Sequence edits to a nanobody at a helical face of a winged helix-turn-helix protein

The most distinctive feature of the site studied here was a tryptophan, exposed on a helix of the target and flanked by two phenylalanines. The target was the ArnR1-like winged helix-turn-helix domain-containing protein from Candidatus Thermoplasmatota. The binder was a nanobody, a single antibody domain that contacts its target mainly through three loops, CDR1 to CDR3. Every structure and every outcome below was computed, not measured: the comparisons rest on a model's own judgement of the interface.

Target sequence: MKKKRSKSRVVFDVLSIIAQEDKCTVSIILRRANVSYSVFKEIEENLKKKNLIEVKTNGGKSIYKITKDGKEFLKEWRKFKRLMELYGLEP
Starting nanobody: QVQLQESGGGLVQPGGSLRLSCAASGSISSMNALGWYRQAPGKQRELVAAIDSDDGAAYADSVKGRFTISRDNAKNTVYLQMNSLKPEDTAVYYCTAINNDLLSLYWGQGTQVTVSS

Predicted structure:
Amino acid sequence: MKKKRSKSRVVFDVLSIIAQEDKCTVSIILRRANVSYSVFKEIEENLKKKNLIEVKTNGGKSIYKITKDGKEFLKEWRKFKRLMELYGLEP
Amino acid sequence: QVQLQESGGGLVQPGGSLRLSCAASGSISSMNALGWYRQAPGKQRELVAAIDSDDGAAYADSVKGRFTISRDNAKNTVYLQMNSLKPEDTAVYYCTAINNDLLSLYWGQGTQVTVSS
Repeated sequence: MKKKRSKSRVVFDVLSIIAQEDKCTVSIILRRANVSYSVFKEIEENLKKKNLIEVKTNGGKSIYKITKDGKEFLKEWRKFKRLMELYGLEP
Repeated sequence: QVQLQESGGGLVQPGGSLRLSCAASGSISSMNALGWYRQAPGKQRELVAAIDSDDGAAYADSVKGRFTISRDNAKNTVYLQMNSLKPEDTAVYYCTAINNDLLSLYWGQGTQVTVSS
């Protein structure tokens, strides 16, 4: 049985995938971040509220993109994670 | 909203010590990580110390063994004890906090540290 990721790690993974994918869809996020739809919708709501992502819907298909604020947040979060992981710590 | 305010910077001779303080306007116990960045003239910001909610601490190689990050949750204050200071430690030091649940990153205004003979 694999160890369950922390909530913060799940959010980090979701945001990283959105930053990484050229045409990021819900199905890509669910698969790559290994999260349920309900967990993702909670994360999405918070990310949108903080203006870290934007969503464009065309023909019932949603495409997710990271914002400038989201890139900044992710950049600084990665610096914390990188340093702390060297010591076996997770933010 | 949490606001961070640094103090304790100043001019010190090589080999000297300084203790930086960072007062928060709200609870720091809920933060996933607190840290100290520094930025020297013409350089990018560098994260030099971080501490988690369990007081687990991490340091950049450039300051390991000389700097110590700590915190006092009751006073909502983060500290950076800087010992054996070198001229290359000269920078503006910024206190930071990250709350992953609120998806928020907070920055202080910065305090100048100058190490000069």

Residues were numbered sequentially along each chain, so the nanobody numbers do not follow an antibody scheme. The tryptophan was Trp77 of the target. Along the same helical stretch lay Phe73, Phe80, Leu83 and Met84, with the charged residues Glu72, Glu76 and Lys79 among them. Asn46, Leu47 and Lys50 came from another helical segment, and Tyr87, Leu89 and Glu90 lay towards the end of the chain. In the starting model, the binder's CDR3 covered Phe73 and Trp77 through Ile98, while Leu103 reached Leu47, Lys50 and Leu52. CDR1 and CDR2 lay over Phe80, Met84 and Tyr87. Each variant was compared with the parent, the best design up to that point.

As long as Ala50 to Gln and Tyr59 to Ile were included together, the binder was predicted to underperform the parent by a wide margin. Both positions lie in CDR2. In the parent, Ala50 packed against the target's Phe80 and Met84, and the backbone of Tyr59 hydrogen-bonded to Tyr87. The model did not settle on a reliable placement for the variant, so its new contacts could not be read. A longer, polar glutamine may have suited the greasy surface near Phe80 poorly, but the pair did not separate the two edits. The parent was kept.

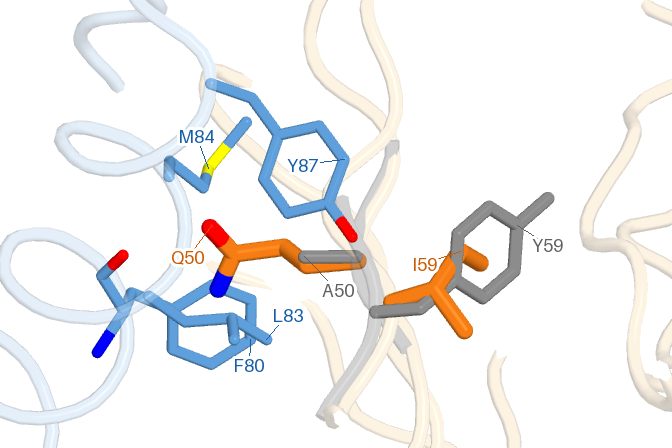
Ala50 to Gln and Tyr59 to Ile, laid onto the parent's pose, with the old side chains in gray, the new ones in orange and target residues Phe80, Leu83, Met84 and Tyr87 in blue. Each close-up shows one of several predicted models, with close polar atoms joined by dashes; some don't hold up in repeat predictions, and the text doesn't count them.

The effect of Ala50 to Ile on predicted binding was strongly detrimental. This edit stood alone, at the same CDR2 position over Phe80 and Met84. Isoleucine is as greasy as the surface it faced, yet the model again found no dependable pose. Its extra bulk, where alanine had fitted, is a likely reason. The parent was unchanged.

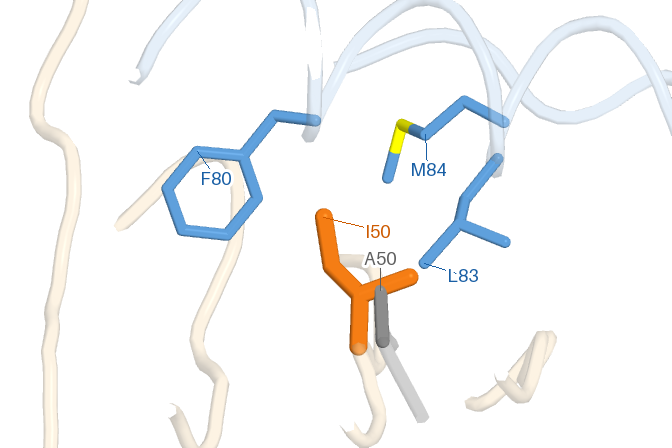
Ala50 to Ile in CDR2, with target residues Phe80, Leu83 and Met84.

The grip of the Ile98 to Gly variant on the target was predicted to loosen greatly. Ile98, in CDR3, had packed against Phe73 and Trp77. Glycine has no side chain to offer these aromatic rings, and no lasting contact remained at the position. The binder's Leu103 also lost Lys50, Leu52 and Phe73, although Ala33 gained a contact with Trp77. The loss of greasy surface at position 98 probably accounted for much of the decline, and the edit was not carried forward.

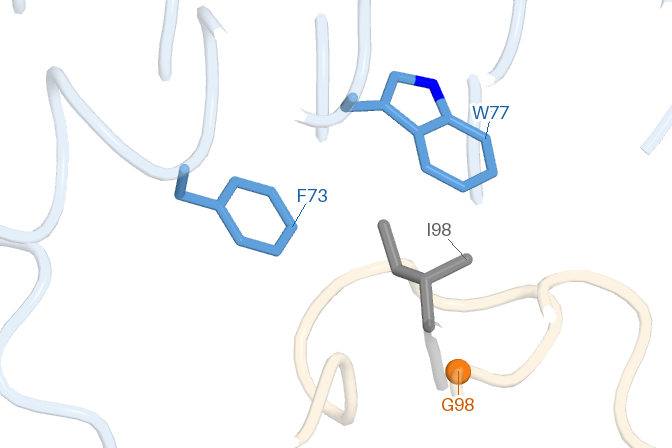
Ile98 to Gly in CDR3, with target residues Phe73 and Trp77.

As long as Tyr59 to Ile and Ile98 to Val were both present, the binder was expected to underperform the parent, by a plain margin. The backbone hydrogen bond from position 59 to Tyr87 survived the change of side chain. At position 98, valine kept Trp77 and gained Phe80 but lost Phe73, while the binder's Thr96 lost Phe80. Valine is smaller than isoleucine and may have filled the space between the aromatic residues less well. The share owed to each edit stayed unresolved, and the parent remained.

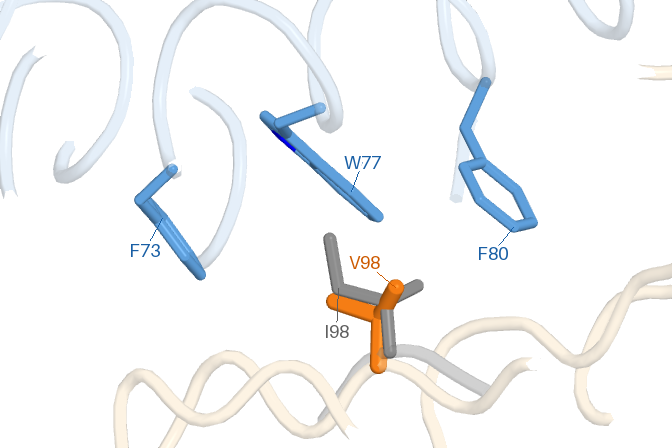
Ile98 to Val, from the variant that also carried Tyr59 to Ile, with target residues Phe73, Trp77 and Phe80.

The effect of Gly56 to Trp with Leu105 to Phe on predicted binding was strongly detrimental. Gly56, in CDR2, had only grazed Met84 and Leu89, whereas Leu105, in CDR3, had packed against Phe73 and Glu76. The variant had no trustworthy pose, and so no new contacts could be described. Both edits added a large aromatic side chain, and either could have crowded the interface. The parent was retained.

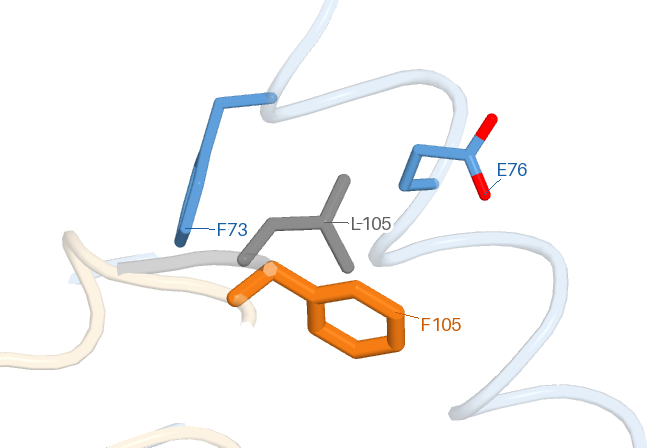
Leu105 to Phe, from the variant that also carried Gly56 to Trp, with target residues Phe73 and Glu76.

The grip of the variant with Ala33 to Tyr and Asp52 to Asn was predicted to tighten by a plain margin. In CDR1, Tyr33 kept the contacts with Phe80 and Met84 that alanine had made and added a hydrogen bond to the target's Glu90. In CDR2, Asn52 still packed against Met84. Tyrosine offered both an aromatic ring and a polar hydroxyl, which plausibly suited a greasy surface with an acidic residue at its edge. Asn52 also removed a negative charge from the neighbourhood of Glu90, so the gain could not be assigned to either edit alone. This variant became the parent.

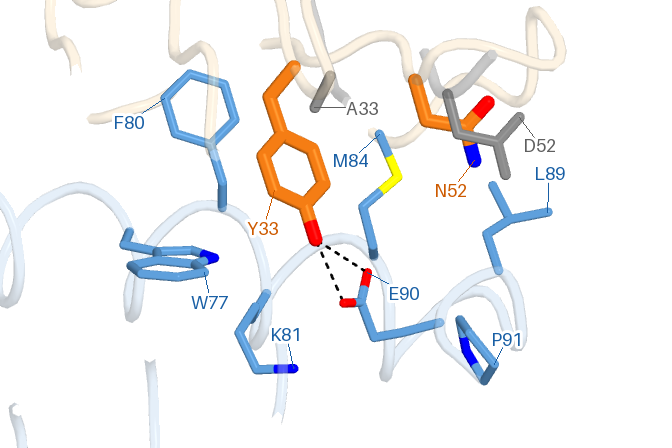
Ala33 to Tyr and Asp52 to Asn, with target residues Trp77, Phe80, Lys81, Met84, Leu89, Glu90 and Pro91.

As long as Tyr33 to Phe and Asn52 to Ala were included, the binder was predicted to underperform the new parent by a wide margin. Phe33 kept Phe80 and Met84 and even added Trp77 and Pro91, but it could not form the hydrogen bond to Glu90. Ala52 still touched Met84. Greasy contact was therefore not what the variant lacked; the loss of polar groups near Glu90 is the more likely cause, though the two edits were not tested apart. The parent stayed in place.

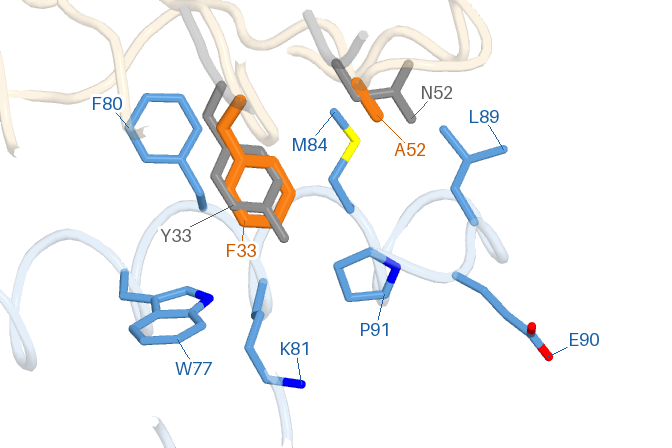
Tyr33 to Phe and Asn52 to Ala, with target residues Trp77, Phe80, Lys81, Met84, Leu89, Glu90 and Pro91.

The effect of Asn100 to Trp with Leu105 to Val on predicted binding was detrimental. Both positions are in CDR3. Asn100 had packed against Trp77 and hydrogen-bonded to it; Trp100 spread over Ser8, Phe73 and Trp77 instead. Val105 kept Phe73 and Glu76 but lost Glu72. Elsewhere, Tyr33 lost its hydrogen bond to Glu90, and Ile98 lost Phe73. The bulk of the new tryptophan may have displaced these neighbours, but the smaller Val105 could also have contributed. The parent was kept.

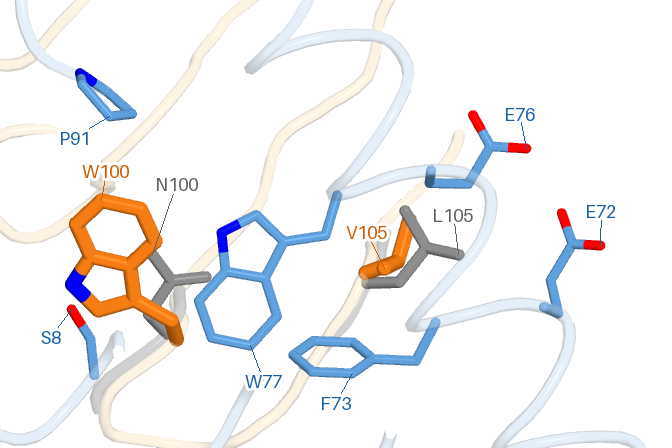
Asn100 to Trp and Leu105 to Val, with target residues Ser8, Glu72, Phe73, Glu76, Trp77 and Pro91.

The grip of the variant with Tyr59 to Val and Leu103 to Met was predicted to loosen by a plain margin. Val59 kept the backbone hydrogen bond to Tyr87 but lost the side-chain packing there. At the tip of CDR3, Met103 held Asn46, Leu47 and Phe73 and gained Val11 and Ile43, while giving up Lys50 and Leu52. Methionine is greasy like leucine but differently shaped, which may have made it a poorer match for this pocket. The edits were not separated, and neither was carried forward.

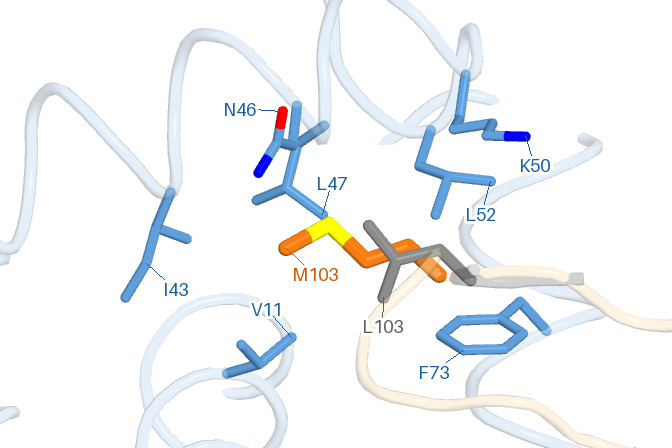
Leu103 to Met, from the variant that also carried Tyr59 to Val, with target residues Val11, Ile43, Asn46, Leu47, Lys50, Leu52 and Phe73.

As long as Tyr33 to Ala and Asn100 to Arg were combined, the binder was expected to underperform the parent, again plainly. Ala33 kept only Phe80, losing Met84 and the hydrogen bond to Glu90. Arg100 packed against Ser8 and Trp77 and hydrogen-bonded to Ser8. The new contacts of arginine evidently did not offset the variant's losses, of which the missing tyrosine was probably one. The parent did not change.

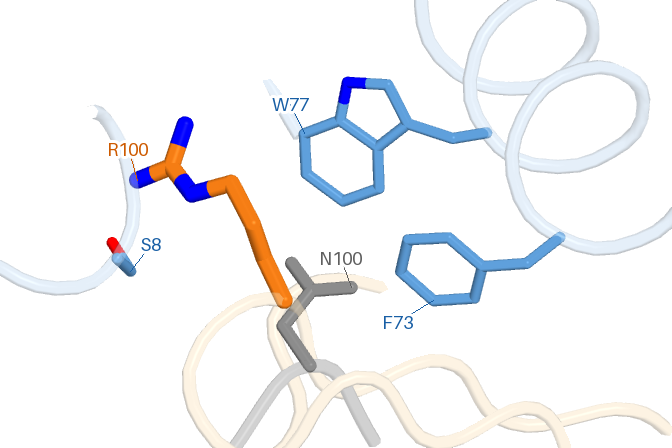
Asn100 to Arg, from the variant that also carried Tyr33 to Ala, with target residues Ser8, Phe73 and Trp77.

The effect of Ala58 to Ile on predicted binding was strongly detrimental. Ala58, in CDR2, had sat against Leu83, Met84 and Tyr87. With isoleucine there, the model gave no reliable pose. The surroundings were greasy, so polarity was not the obvious problem; the added size more likely was. The parent was retained.

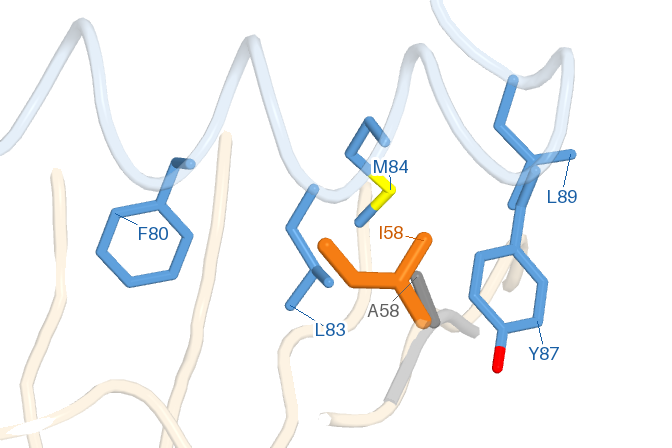
Ala58 to Ile, laid onto the parent's pose, with target residues Phe80, Leu83, Met84, Tyr87 and Leu89.

The grip of the Tyr59 to Leu variant was predicted neither to tighten nor to loosen appreciably. Leu59 lost the side-chain packing against Tyr87 but kept the backbone hydrogen bond to it. Because that bond does not depend on the side chain, its survival may explain the small effect. The parent was left as it was.

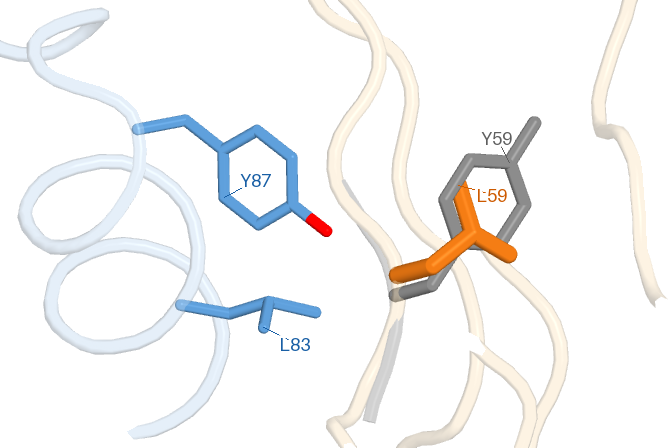
Tyr59 to Leu in CDR2, with target residues Leu83 and Tyr87.

As long as Leu103 to His was included, the binder was predicted to underperform the parent by a wide margin. His103 still touched Asn46, Leu47, Lys50, Leu52 and Phe73, and it gained Val11. The number of neighbours therefore did not explain the result. A polar ring in place of a greasy side chain, among residues such as Leu47 and Phe73, is the likelier cause. The parent remained.

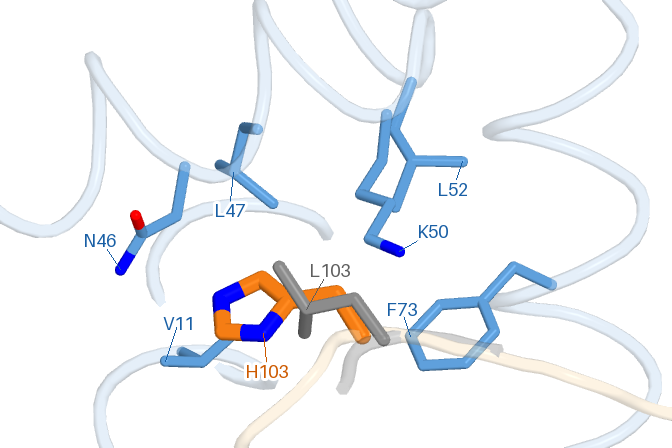
Leu103 to His in CDR3, with target residues Val11, Asn46, Leu47, Lys50, Leu52 and Phe73.

The effect of Leu103 to Lys with Ser104 to Asp on predicted binding was strongly detrimental. Lys103 kept only Asn46 from the contacts of leucine. Asp104 formed a salt bridge with the target's Lys50, where Ser104 had made only slight contact. Tyr33 also lost its hydrogen bond to Glu90. The new salt bridge did not make up for the losses, and a charged side chain in a greasy pocket was probably a large part of the cost. The variant was set aside.

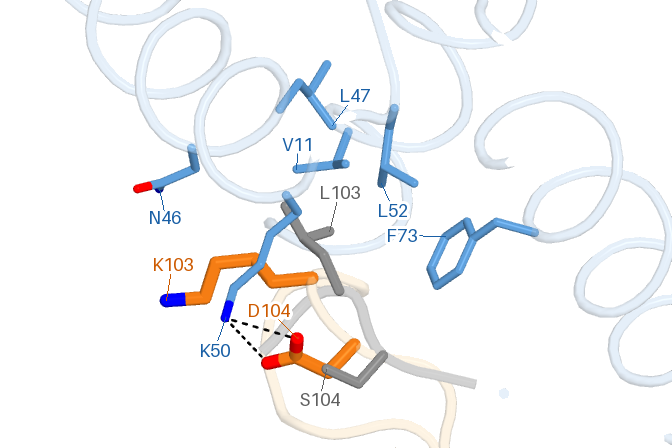
Leu103 to Lys and Ser104 to Asp, with target residues Val11, Asn46, Leu47, Lys50, Leu52 and Phe73.

The grip of the Ile98 to Leu variant on the target was predicted to tighten by a plain margin. Leu98 kept Phe73, Trp77 and Phe80 but lost Glu76, and the binder's Tyr37 lost Lys79. The two side chains are equally greasy and the same size, differing only in where they branch. The contact list, slightly shorter than before, did not explain the gain. This variant became the parent.

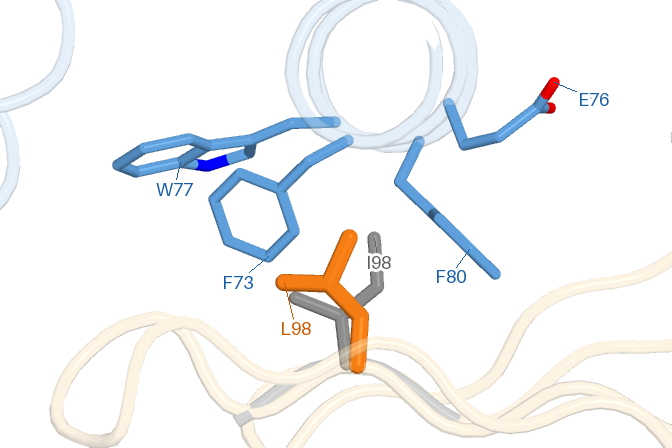
Ile98 to Leu in CDR3, with target residues Phe73, Glu76, Trp77 and Phe80.

As long as Ala57 to Thr was included, the binder was expected to track the parent closely. Position 57 lies in CDR2 at the rim of the interface, and both alanine and threonine made only passing contact with Tyr87 and Leu89. With so little contact to alter, a small effect was unsurprising. The parent was kept.

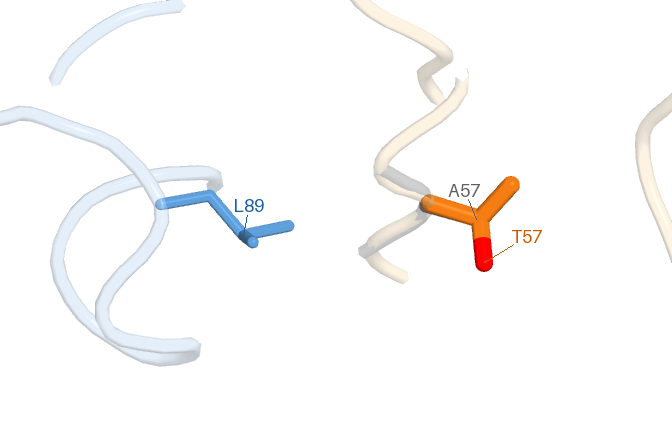
Ala57 to Thr in CDR2, with target residue Leu89.

The effect of Asn100 to Tyr with Leu102 to Glu on predicted binding was favorable, by a plain margin. Tyr100 packed against Ser8 as well as Trp77, where asparagine had met only Trp77. Leu102 had made a backbone hydrogen bond to Lys50; Glu102 lost it and merely brushed that residue. Leu98 regained Glu76. The aromatic ring of Tyr100 beside Trp77 offers a plausible reason, but the opposite charges of Glu102 and Lys50 could also have helped, and the edits were not tested apart. This variant became the parent.

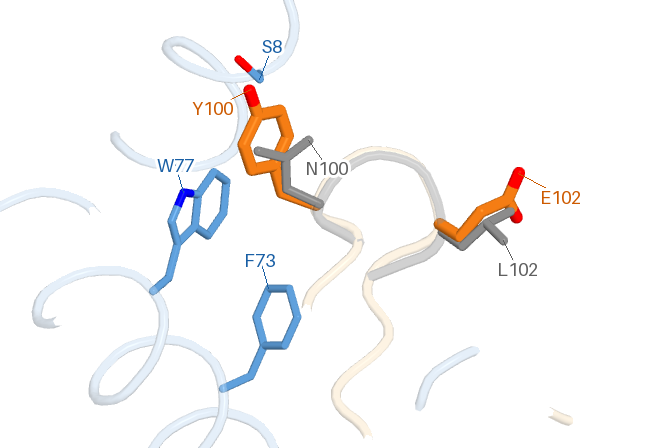
Asn100 to Tyr and Leu102 to Glu, with target residues Ser8, Phe73 and Trp77.

That last variant was the best design overall, and it was predicted to be far better than the starting nanobody. It carried Tyr33, Asn52, Leu98, Tyr100 and Glu102, and the model placed it with confidence.

Final nanobody: QVQLQESGGGLVQPGGSLRLSCAASGSISSMNYLGWYRQAPGKQRELVAAINSDDGAAYADSVKGRFTISRDNAKNTVYLQMNSLKPEDTAVYYCTALNYDELSLYWGQGTQVTVSS

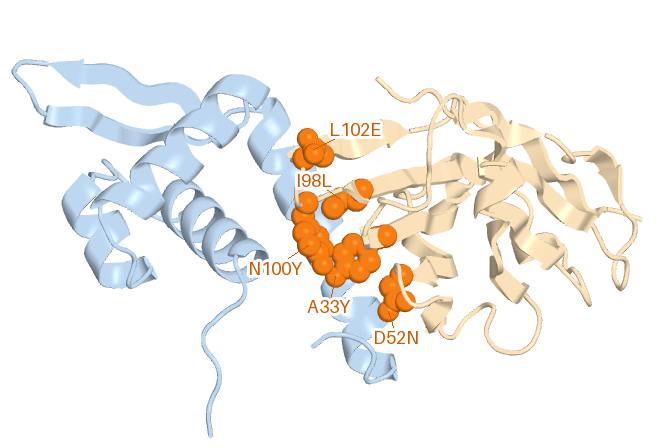
The whole final complex, with the target in pale blue, the binder in pale orange and the side chains that differ from the start as orange spheres.

Taken together, the predictions favored a binder that lays a greasy CDR3 across Phe73, Trp77 and Phe80 and places polar groups at the rim. Position 98 carried the centre of this contact and favored leucine over isoleucine; glycine was much worse, and valine fared worse in a pair. Position 103 called for leucine against Leu47, Leu52 and Phe73. Histidine alone was costly there, and lysine and methionine appeared only in pairs that lost ground. At position 105, leucine was retained, though phenylalanine and valine were never tested alone.

At position 33, tyrosine was favored for joining contact with Phe80 and Met84 to a hydrogen bond with Glu90, and both variants that removed it did worse, each with a second edit. Asparagine at position 52 belonged to the same favorable pair. At position 100, tyrosine beside Trp77 was promising, whereas tryptophan and arginine accompanied losses in other pairs, so size or contact alone was no guide. Positions 50 and 58 favored small alanine, and isoleucine at either was strongly disfavored. Position 59 tolerated leucine, perhaps because its backbone made the main contact, and position 57 tolerated threonine. The predictions thus advise against bulk beneath CDR2, against polar or charged side chains at position 103, and against trading the greasy core for a new salt bridge with Lys50.